An isoleucine in a loop, with an aspartate and a glutamate close beside it in sequence, gives this site its character: a greasy spot with negative charge at its edges. It belongs to a glutathione S-transferase from Pseudomonadota, a family of enzymes that attach glutathione to other molecules.

The target's sequence: MIDLHTSATANGYKASIMLEECGLEYRVVSYDLIERQNLDPAYLALNPVGRIPTIVDPDSGDGRRAVVYGTQAILQYLAEKTGRFMPADPAERAAVYMWLGVVASDVAPAYSGQFVFSMLAPERMPWAVEFYDRLVERMLLVLENRLGQCPYLAGREYTIADIIAYPVTATSVRRYPGTLDAYPSLAAWADRVGARPGVQRGMRVPA

The binder is a small helical protein of 77 residues. The first parent sequence: GLSPEDEQKVKNFFREQMKKDLTPEELEKRFRDFFRKNLSTGTEEALEEYLKSGEYRYYFALYFEIKDFGDSGELKR

The isoleucine is the target's Ile34, flanked by Asp32 and Glu35. The rest of the site includes a greasy helix patch around Phe115, Met119 and Leu120, and a groove lined by Tyr13, Ala170, Thr171, Arg174 and Met203. Every verdict on binding below comes from a computed score of a modelled interface; neither the structures nor the outcomes are measured.

### Arg15→Gly with Glu55→Ala

Binder Arg15, on helix 1, forms salt bridges with the target's Asp32 and Glu35 and lies against Ile34. Binder Glu55, on helix 4, pairs with the target's Arg36. What happens when both side chains are cut back to almost nothing?

The variant scores far below the parent sequence, which stays in place. The model no longer settles on a trustworthy pose, so there are no new contacts to read. Both replacements remove a charge that faced an opposite charge, which probably hurts, but the pair cannot show which loss matters more.

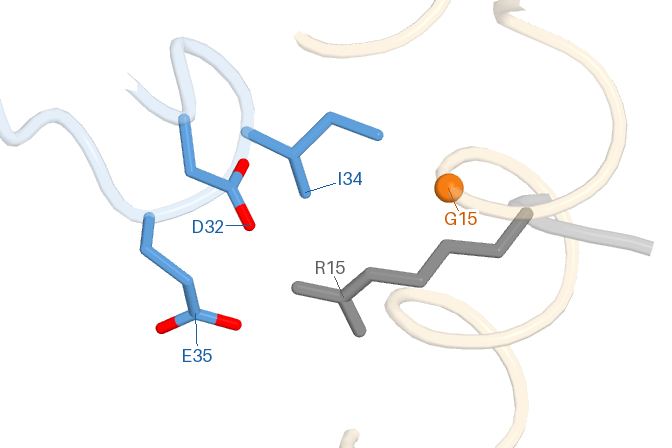
Arg15→Gly on the binder, with the old side chain in gray, the new residue in orange and the target's Asp32, Ile34 and Glu35 in blue. Here and below, any dashes link polar atoms that lie close in one sampled model; the text counts only contacts that most of the models share.

### Phe60→Leu with Ile66→Arg

Binder Phe60, on helix 4, only grazes the target's Met119. Ile66, in the loop that follows, lightly touches Ala8, Thr9 and Leu33. Can one greasy residue shrink while the other becomes a long, charged one?

The variant comes out level with the parent sequence in the prediction, and the parent is kept. Leu60 still grazes Met119, while Arg66 now rests on Ala8. Elsewhere, Leu75 gains contact with Tyr166 and the backbone of Lys67 bonds to Arg174, but Tyr59 leaves Ile34. Arginine's long carbon chain may explain why it is tolerated beside an alanine.

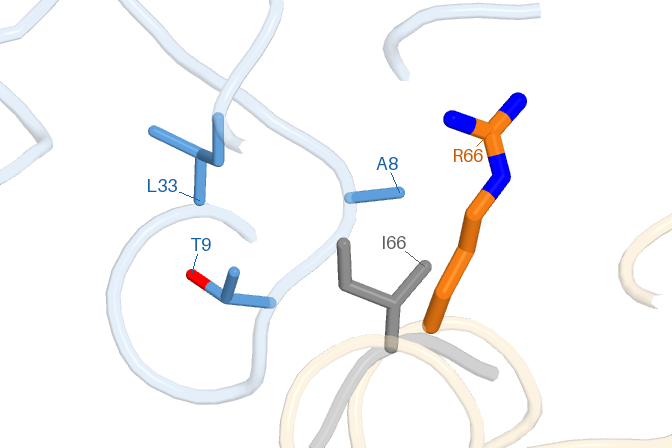
Ile66→Arg on the binder, shown with the target's Ala8, Thr9 and Leu33.

### Asp21→Thr with Pro24→Thr

Binder Asp21, in the loop after helix 1, forms a salt bridge with the target's Arg174. Pro24, at helix 2, sits against Met119. Does the interface need that acid and that proline?

By the score, this variant is neither superior nor inferior, so the parent sequence stands. Thr24 keeps its contact with Met119. Thr21, which has no charge to offer Arg174, makes no lasting contact. The prediction apparently tolerates losing this salt bridge, at least alongside the second replacement.

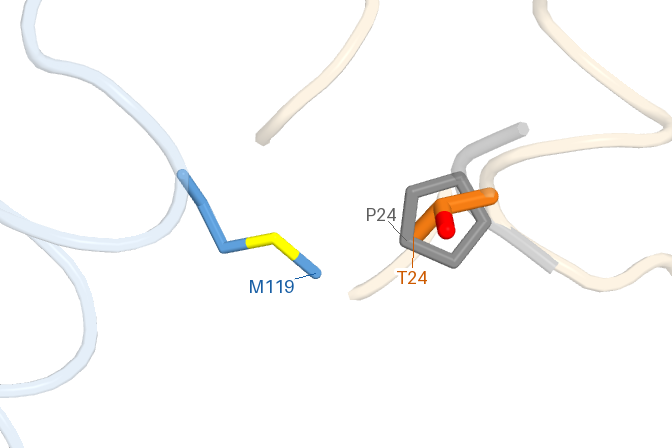
Pro24→Thr on the binder, shown with the target's Met119.

### Lys11→Gln with Pro24→Leu

Binder Lys11, on helix 1, pairs its positive charge with the target's Glu35 and lies along Ile34. Pro24 again touches Met119. What if the lysine becomes neutral and the proline becomes leucine?

The variant is expected to reduce affinity sharply, and the parent sequence remains. Once more the model finds no dependable pose. Glutamine is polar but uncharged, so it cannot replace the salt bridge to Glu35; that is a plausible part of the cost. Leu24 may contribute too, and nothing here separates them.

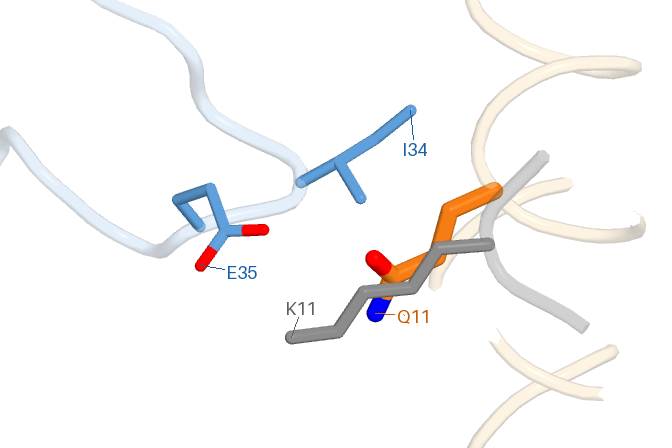
Lys11→Gln on the binder, shown with the target's Ile34 and Glu35.

### Ala61→Leu with Arg77→Pro

Binder Ala61, on helix 4, nestles against the target's Phe115, Met119 and Leu120. Arg77, the last residue of the chain, just reaches Asp191. Is there room for a larger greasy side chain at 61, and is the terminal arginine dispensable?

The variant underperforms the parent sequence in silico, and is not adopted. Leu61 keeps Phe115 and Leu120 but loses Met119, Pro77 makes only faint contact with Asn38 and Leu39, and the whole pose shifts. Leucine's extra bulk may be a poor fit where alanine sat, though the lost arginine charge could also be to blame.

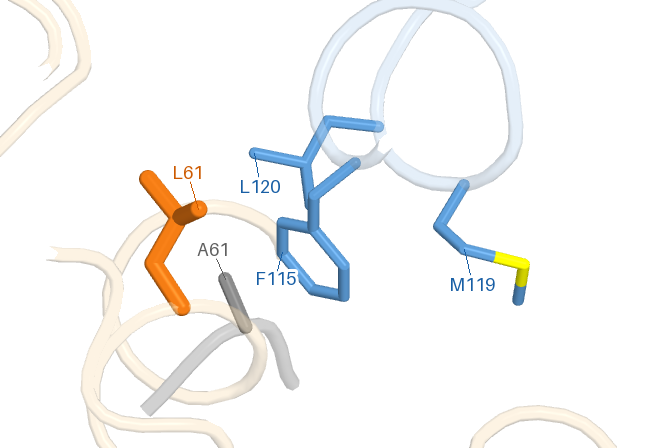
Ala61→Leu on the binder, shown with the target's Phe115, Met119 and Leu120.

### Gly54→Phe with Asp68→Lys

Binder Gly54, on helix 4, has no lasting contact with the target. Asp68, in the loop beyond that helix, lightly touches Tyr13 and Ala207. What do a large aromatic ring and a reversed charge do here?

This variant outperforms the parent sequence in silico and becomes the new parent, carrying both Phe54 and Lys68. Phe54 merely brushes the target's Arg36. Lys68 lies against Ala8, and its backbone bonds to Arg174, while Tyr58 gives up its packing with Leu33. Lysine's longer carbon chain may help it cover Ala8, but the two replacements share the credit.

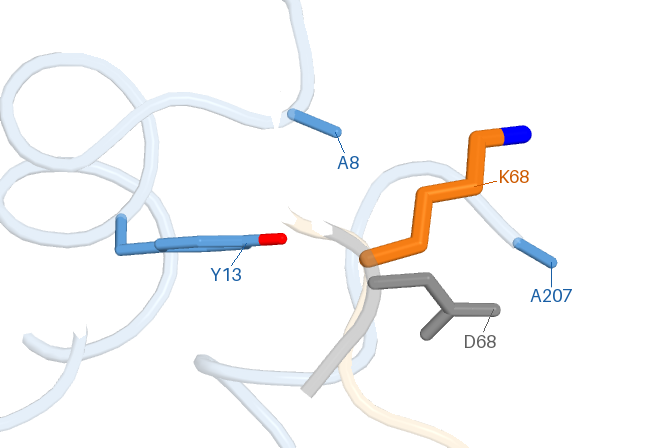
Asp68→Lys on the binder, shown with the target's Ala8, Tyr13 and Ala207.

### Phe60→Pro with Leu75→His

In the new parent, binder Phe60 rests on the target's Met119, and Leu75, in the C-terminal loop, touches Ala170, Val173 and Ala190. Can a proline enter helix 4 while a more polar ring takes the leucine's place?

The variant falls far behind in the prediction, so the parent sequence is unchanged. Neither new residue holds a contact, and the pose shifts. Met18 leaves Ile34, Asp21 loses its salt bridge with Arg174, and the backbone of Phe64 loses its bond to Arg175. Proline usually disturbs a helix, a likely reason for such widespread change, although His75 also gives up a greasy contact.

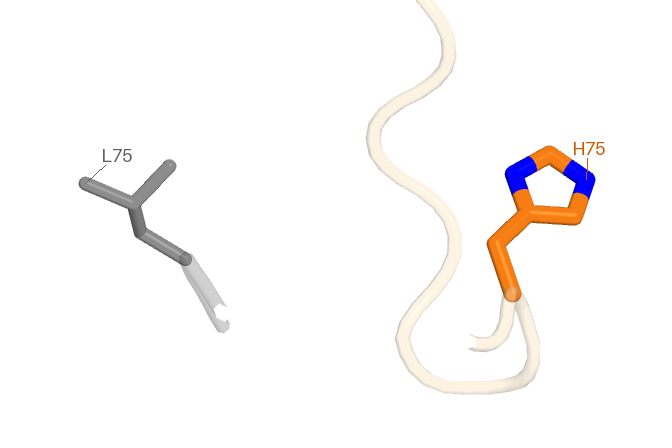
Leu75→His on the binder, with the old binder laid onto the new pose and no target residue close enough to be drawn.

### Lys11→Ala with Phe69→Leu and Leu75→Ile

Binder Lys11 still pairs with the target's Glu35. Phe69, in the loop after helix 4, fills the groove formed by Tyr13, Ala170, Thr171, Arg174 and Met203. Leu75 touches Ala170, Val173 and Ala190. How much survives if the lysine loses its charge and the other two stay greasy but change shape?

The variant scores far below the parent sequence, which is retained. No reliable pose emerges. Alanine cannot form the salt bridge, and leucine lacks phenylalanine's flat ring; either could matter, but the three replacements cannot be told apart.

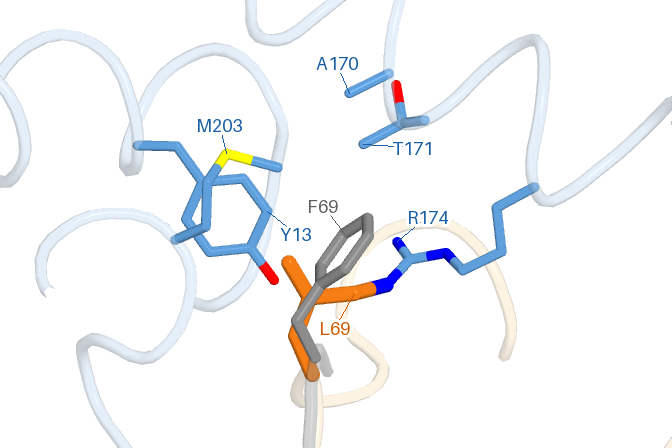
Phe69→Leu on the binder, shown with the target's Tyr13, Ala170, Thr171, Arg174 and Met203.

### Lys20→Glu

Binder Lys20 sits in the loop after helix 1, next to Asp21, and makes no lasting contact with the target. Does reversing its charge matter?

The variant comes out ahead in the prediction, and Glu20 joins the parent sequence. This replacement stands alone, so the credit is its own. Glu20 makes no lasting contact either. Around it, Pro24 now meets Met119 and Lys67 lies against Arg174, while Phe60 loses Met119. These contacts do not explain the gain directly.

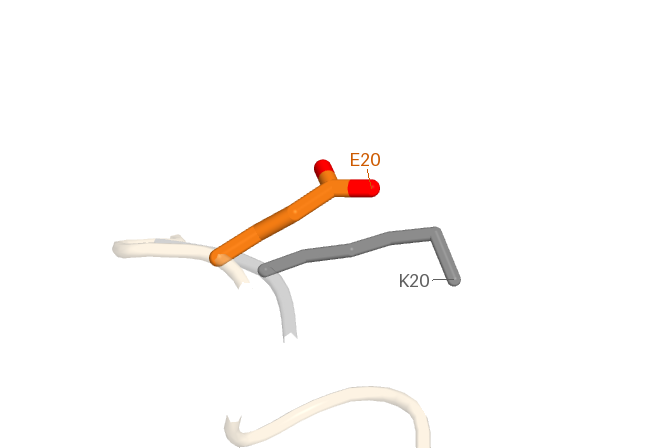
Lys20→Glu on the binder, with no target residue close enough to be drawn.

### Glu74→His

Binder Glu74, in the C-terminal loop, lightly touches the target's Gln200. Is its negative charge useful?

The variant scores about the same as the parent sequence, which is kept. His74 holds no lasting contact. As the only replacement, it suggests that the glutamate's faint touch contributes little to predicted binding.

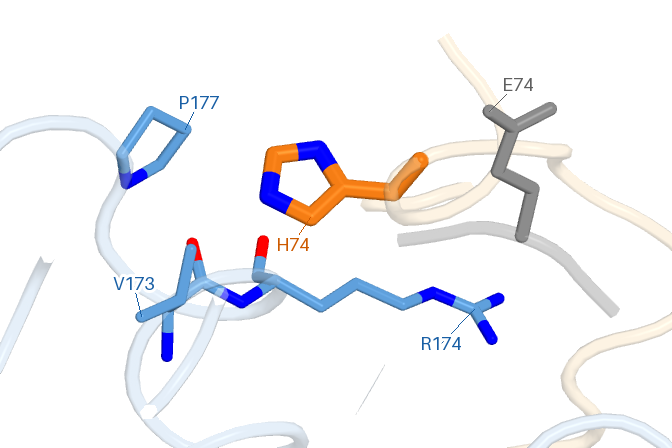
Glu74→His on the binder, with the old binder laid onto the new pose and the target's Val173, Arg174 and Pro177 drawn.

### Glu55→Gly with Glu74→Leu and Leu75→Val

In the current parent, binder Glu55 no longer has a lasting partner. Glu74 grazes Gln200, and Leu75 rests on Ala170 and Val173. Can both acids go while the leucine is trimmed?

In silico the variant is on a par with the parent sequence, so nothing is carried forward. Leu74 gains contact with Gln200 and Met203, but the shorter Val75 holds none. Phe60 recovers Met119, while Ala61 loses Leu120 and Lys67 loses Arg174. Gains and losses may simply offset one another.

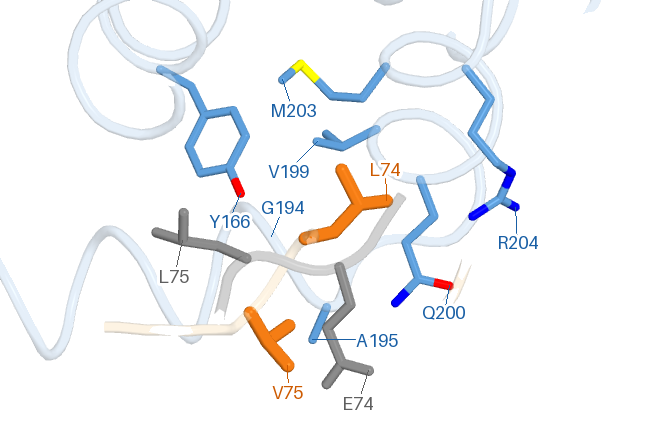
Glu74→Leu and Leu75→Val on the binder, shown with the target's Tyr166, Gly194, Ala195, Val199, Gln200, Met203 and Arg204.

### Lys29→Glu with Tyr59→Leu and Glu74→His

Binder Lys29, on helix 2, has no lasting contact. Tyr59, on helix 4, lies against the target's Ile34, and Glu74 grazes Gln200. What follows when a charge flips, an aromatic becomes a plain greasy residue and His74 returns in new company?

The variant is superior by the score, and all three replacements enter the parent sequence. Leu59 still covers Ile34, as a nonpolar side chain should. Glu29 and His74 have no lasting contacts, but Arg57 gains a bond to the backbone of Ala121, and Phe60 returns to Met119. Since His74 alone changed little, the gain more likely rests on the other two or on the combination.

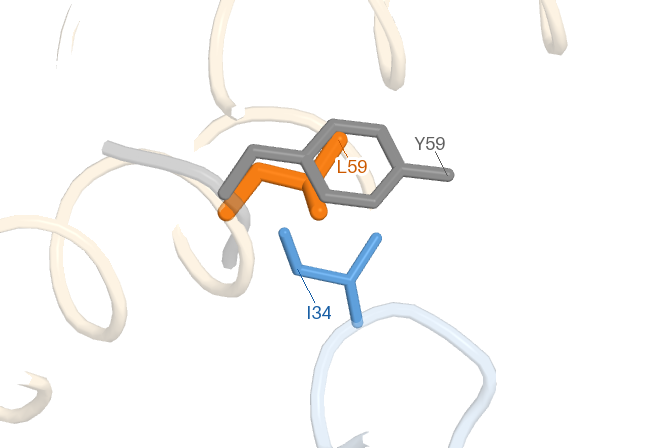
Tyr59→Leu on the binder, shown with the target's Ile34.

### Phe60→Met with Ile66→Tyr

Binder Phe60 lies on the target's Met119, and Ile66 now rests against Leu33. Will a flexible greasy chain and a large aromatic serve as well?

The variant is expected to reduce affinity greatly, and the parent sequence holds. Met60 keeps no lasting contact. Tyr66 moves onto Ser7 and Ala8, leaving Leu33. Glu65 gains a salt bridge with Arg175 but loses Thr9, and Asp21 loses its packing against Arg174. Tyrosine's size may force the move at 66, but Met60 shares the suspicion.

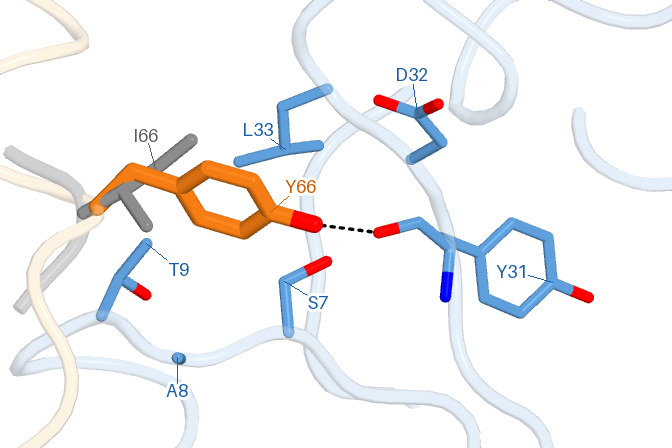
Ile66→Tyr on the binder, shown with the target's Ser7, Ala8, Thr9, Tyr31, Asp32 and Leu33.

### Met18→Ile with Arg77→Asn

Binder Met18, on helix 1, covers the target's Ile34. Arg77 is now well engaged: it forms a salt bridge with Asp191, bonds to the backbone of Ala187 and lies against Leu180 and Ala187. What do a branched side chain and a short, neutral one change?

The variant is inferior by the score, and the parent sequence remains. Ile18 only skims Ile34, Asn77 just reaches Ala195, and Phe60 leaves Met119. Asparagine has no charge to pair with Asp191, a likely part of the loss.

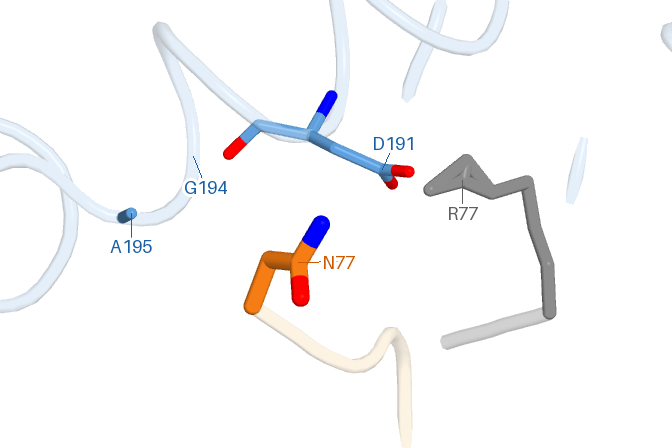
Arg77→Asn on the binder, with the old binder laid onto the new pose and the target's Asp191, Gly194 and Ala195 drawn.

### Lys52→Leu with Ile66→Val and Phe69→Ile

Binder Lys52, on helix 3, lightly touches the target's Pro122 and Glu123. Ile66 rests on Leu33, and Phe69 occupies its groove. Can three greasy residues do these jobs?

The variant underperforms the parent sequence by a wide margin in silico, and is set aside. Leu52 gains Pro122, but Val66 only skims Ala8 and Thr9, and Ile69 holds nothing. Asp21, Phe64 and Glu65 also lose contacts, while Lys67 gains Tyr13. The missing aromatic ring at 69 is a reasonable suspect, not an isolated cause.

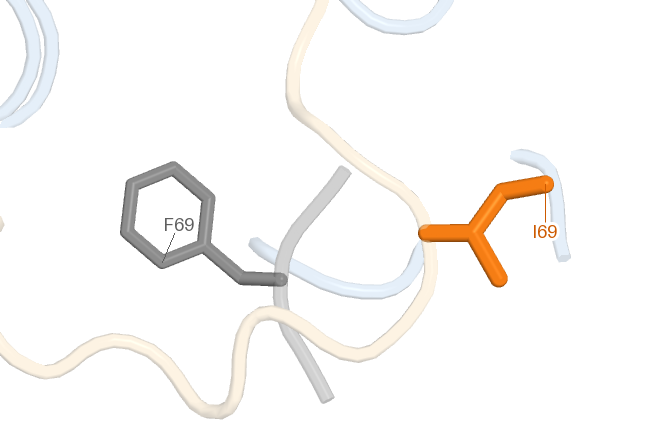
Phe69→Ile on the binder, with the old binder laid onto the new pose and no target residue close enough to be drawn.

### Phe69→Tyr with Lys76→Asn and Arg77→Phe

Binder Phe69 still fills the groove, Lys76 grazes the target's Val173, and Arg77 holds Asp191. Is an aromatic ring enough at 69 if it carries a hydroxyl, while the tail loses its two positive charges?

The variant scores below the parent sequence, which is kept. The pose shifts: Tyr69 makes only light contact with the groove, and neither Asn76 nor Phe77 finds a lasting partner. Phe54 gains Arg36, but Met18 loses Ile34 and Asp21 loses Arg174. The added polar group may suit the groove poorly, and Phe77 cannot pair with Asp191.

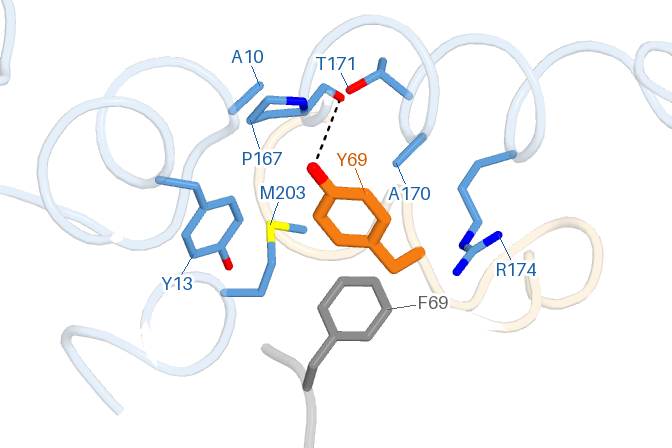
Phe69→Tyr on the binder, with the old binder laid onto the new pose and the target's Ala10, Tyr13, Pro167, Ala170, Thr171, Arg174 and Met203 drawn.

### What this target wants from a binder

The best design overall is the parent sequence that gained Glu29, Leu59 and His74, on top of Phe54, Lys68 and Glu20. It scores far above the starting design, with a confident predicted interface.

The final sequence: GLSPEDEQKVKNFFREQMKEDLTPEELEERFRDFFRKNLSTGTEEALEEYLKSFEYRYLFALYFEIKKFGDSGHLKR

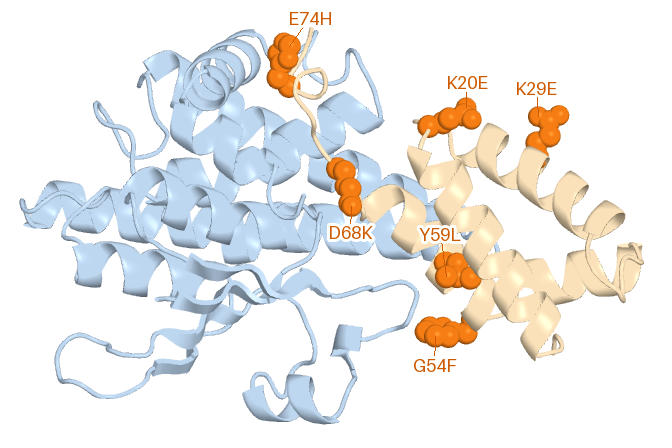
The whole final complex, with the target in pale blue, the binder in pale orange and the side chains that differ from the start as orange spheres.

Around the target's Ile34, the predictions favor greasy cover from binder positions 18, 59 and 62, framed by positive charges at 11 and 15 that answer Asp32 and Glu35. Both neutral replacements at 11 fall far behind, though always in company. At the helix patch, they favor small Ala61 and aromatic Phe60; leucine at 60 is tolerated in one pairing, while variants with proline or methionine there fare much worse.

In the groove, Phe69 is the safest choice: variants with leucine, isoleucine or tyrosine all score lower, again with other changes present. At the tail, Arg77 suits Asp191, and every variant that replaces it loses ground. Position 75 seems to want a greasy residue, but the evidence is mixed.

Positions without lasting contacts deserve attention too, since Lys20→Glu alone improves the prediction. What the predictions advise against is removing the positive charges that face the target's acids, putting proline in helix 4, or trading away the ring at 69.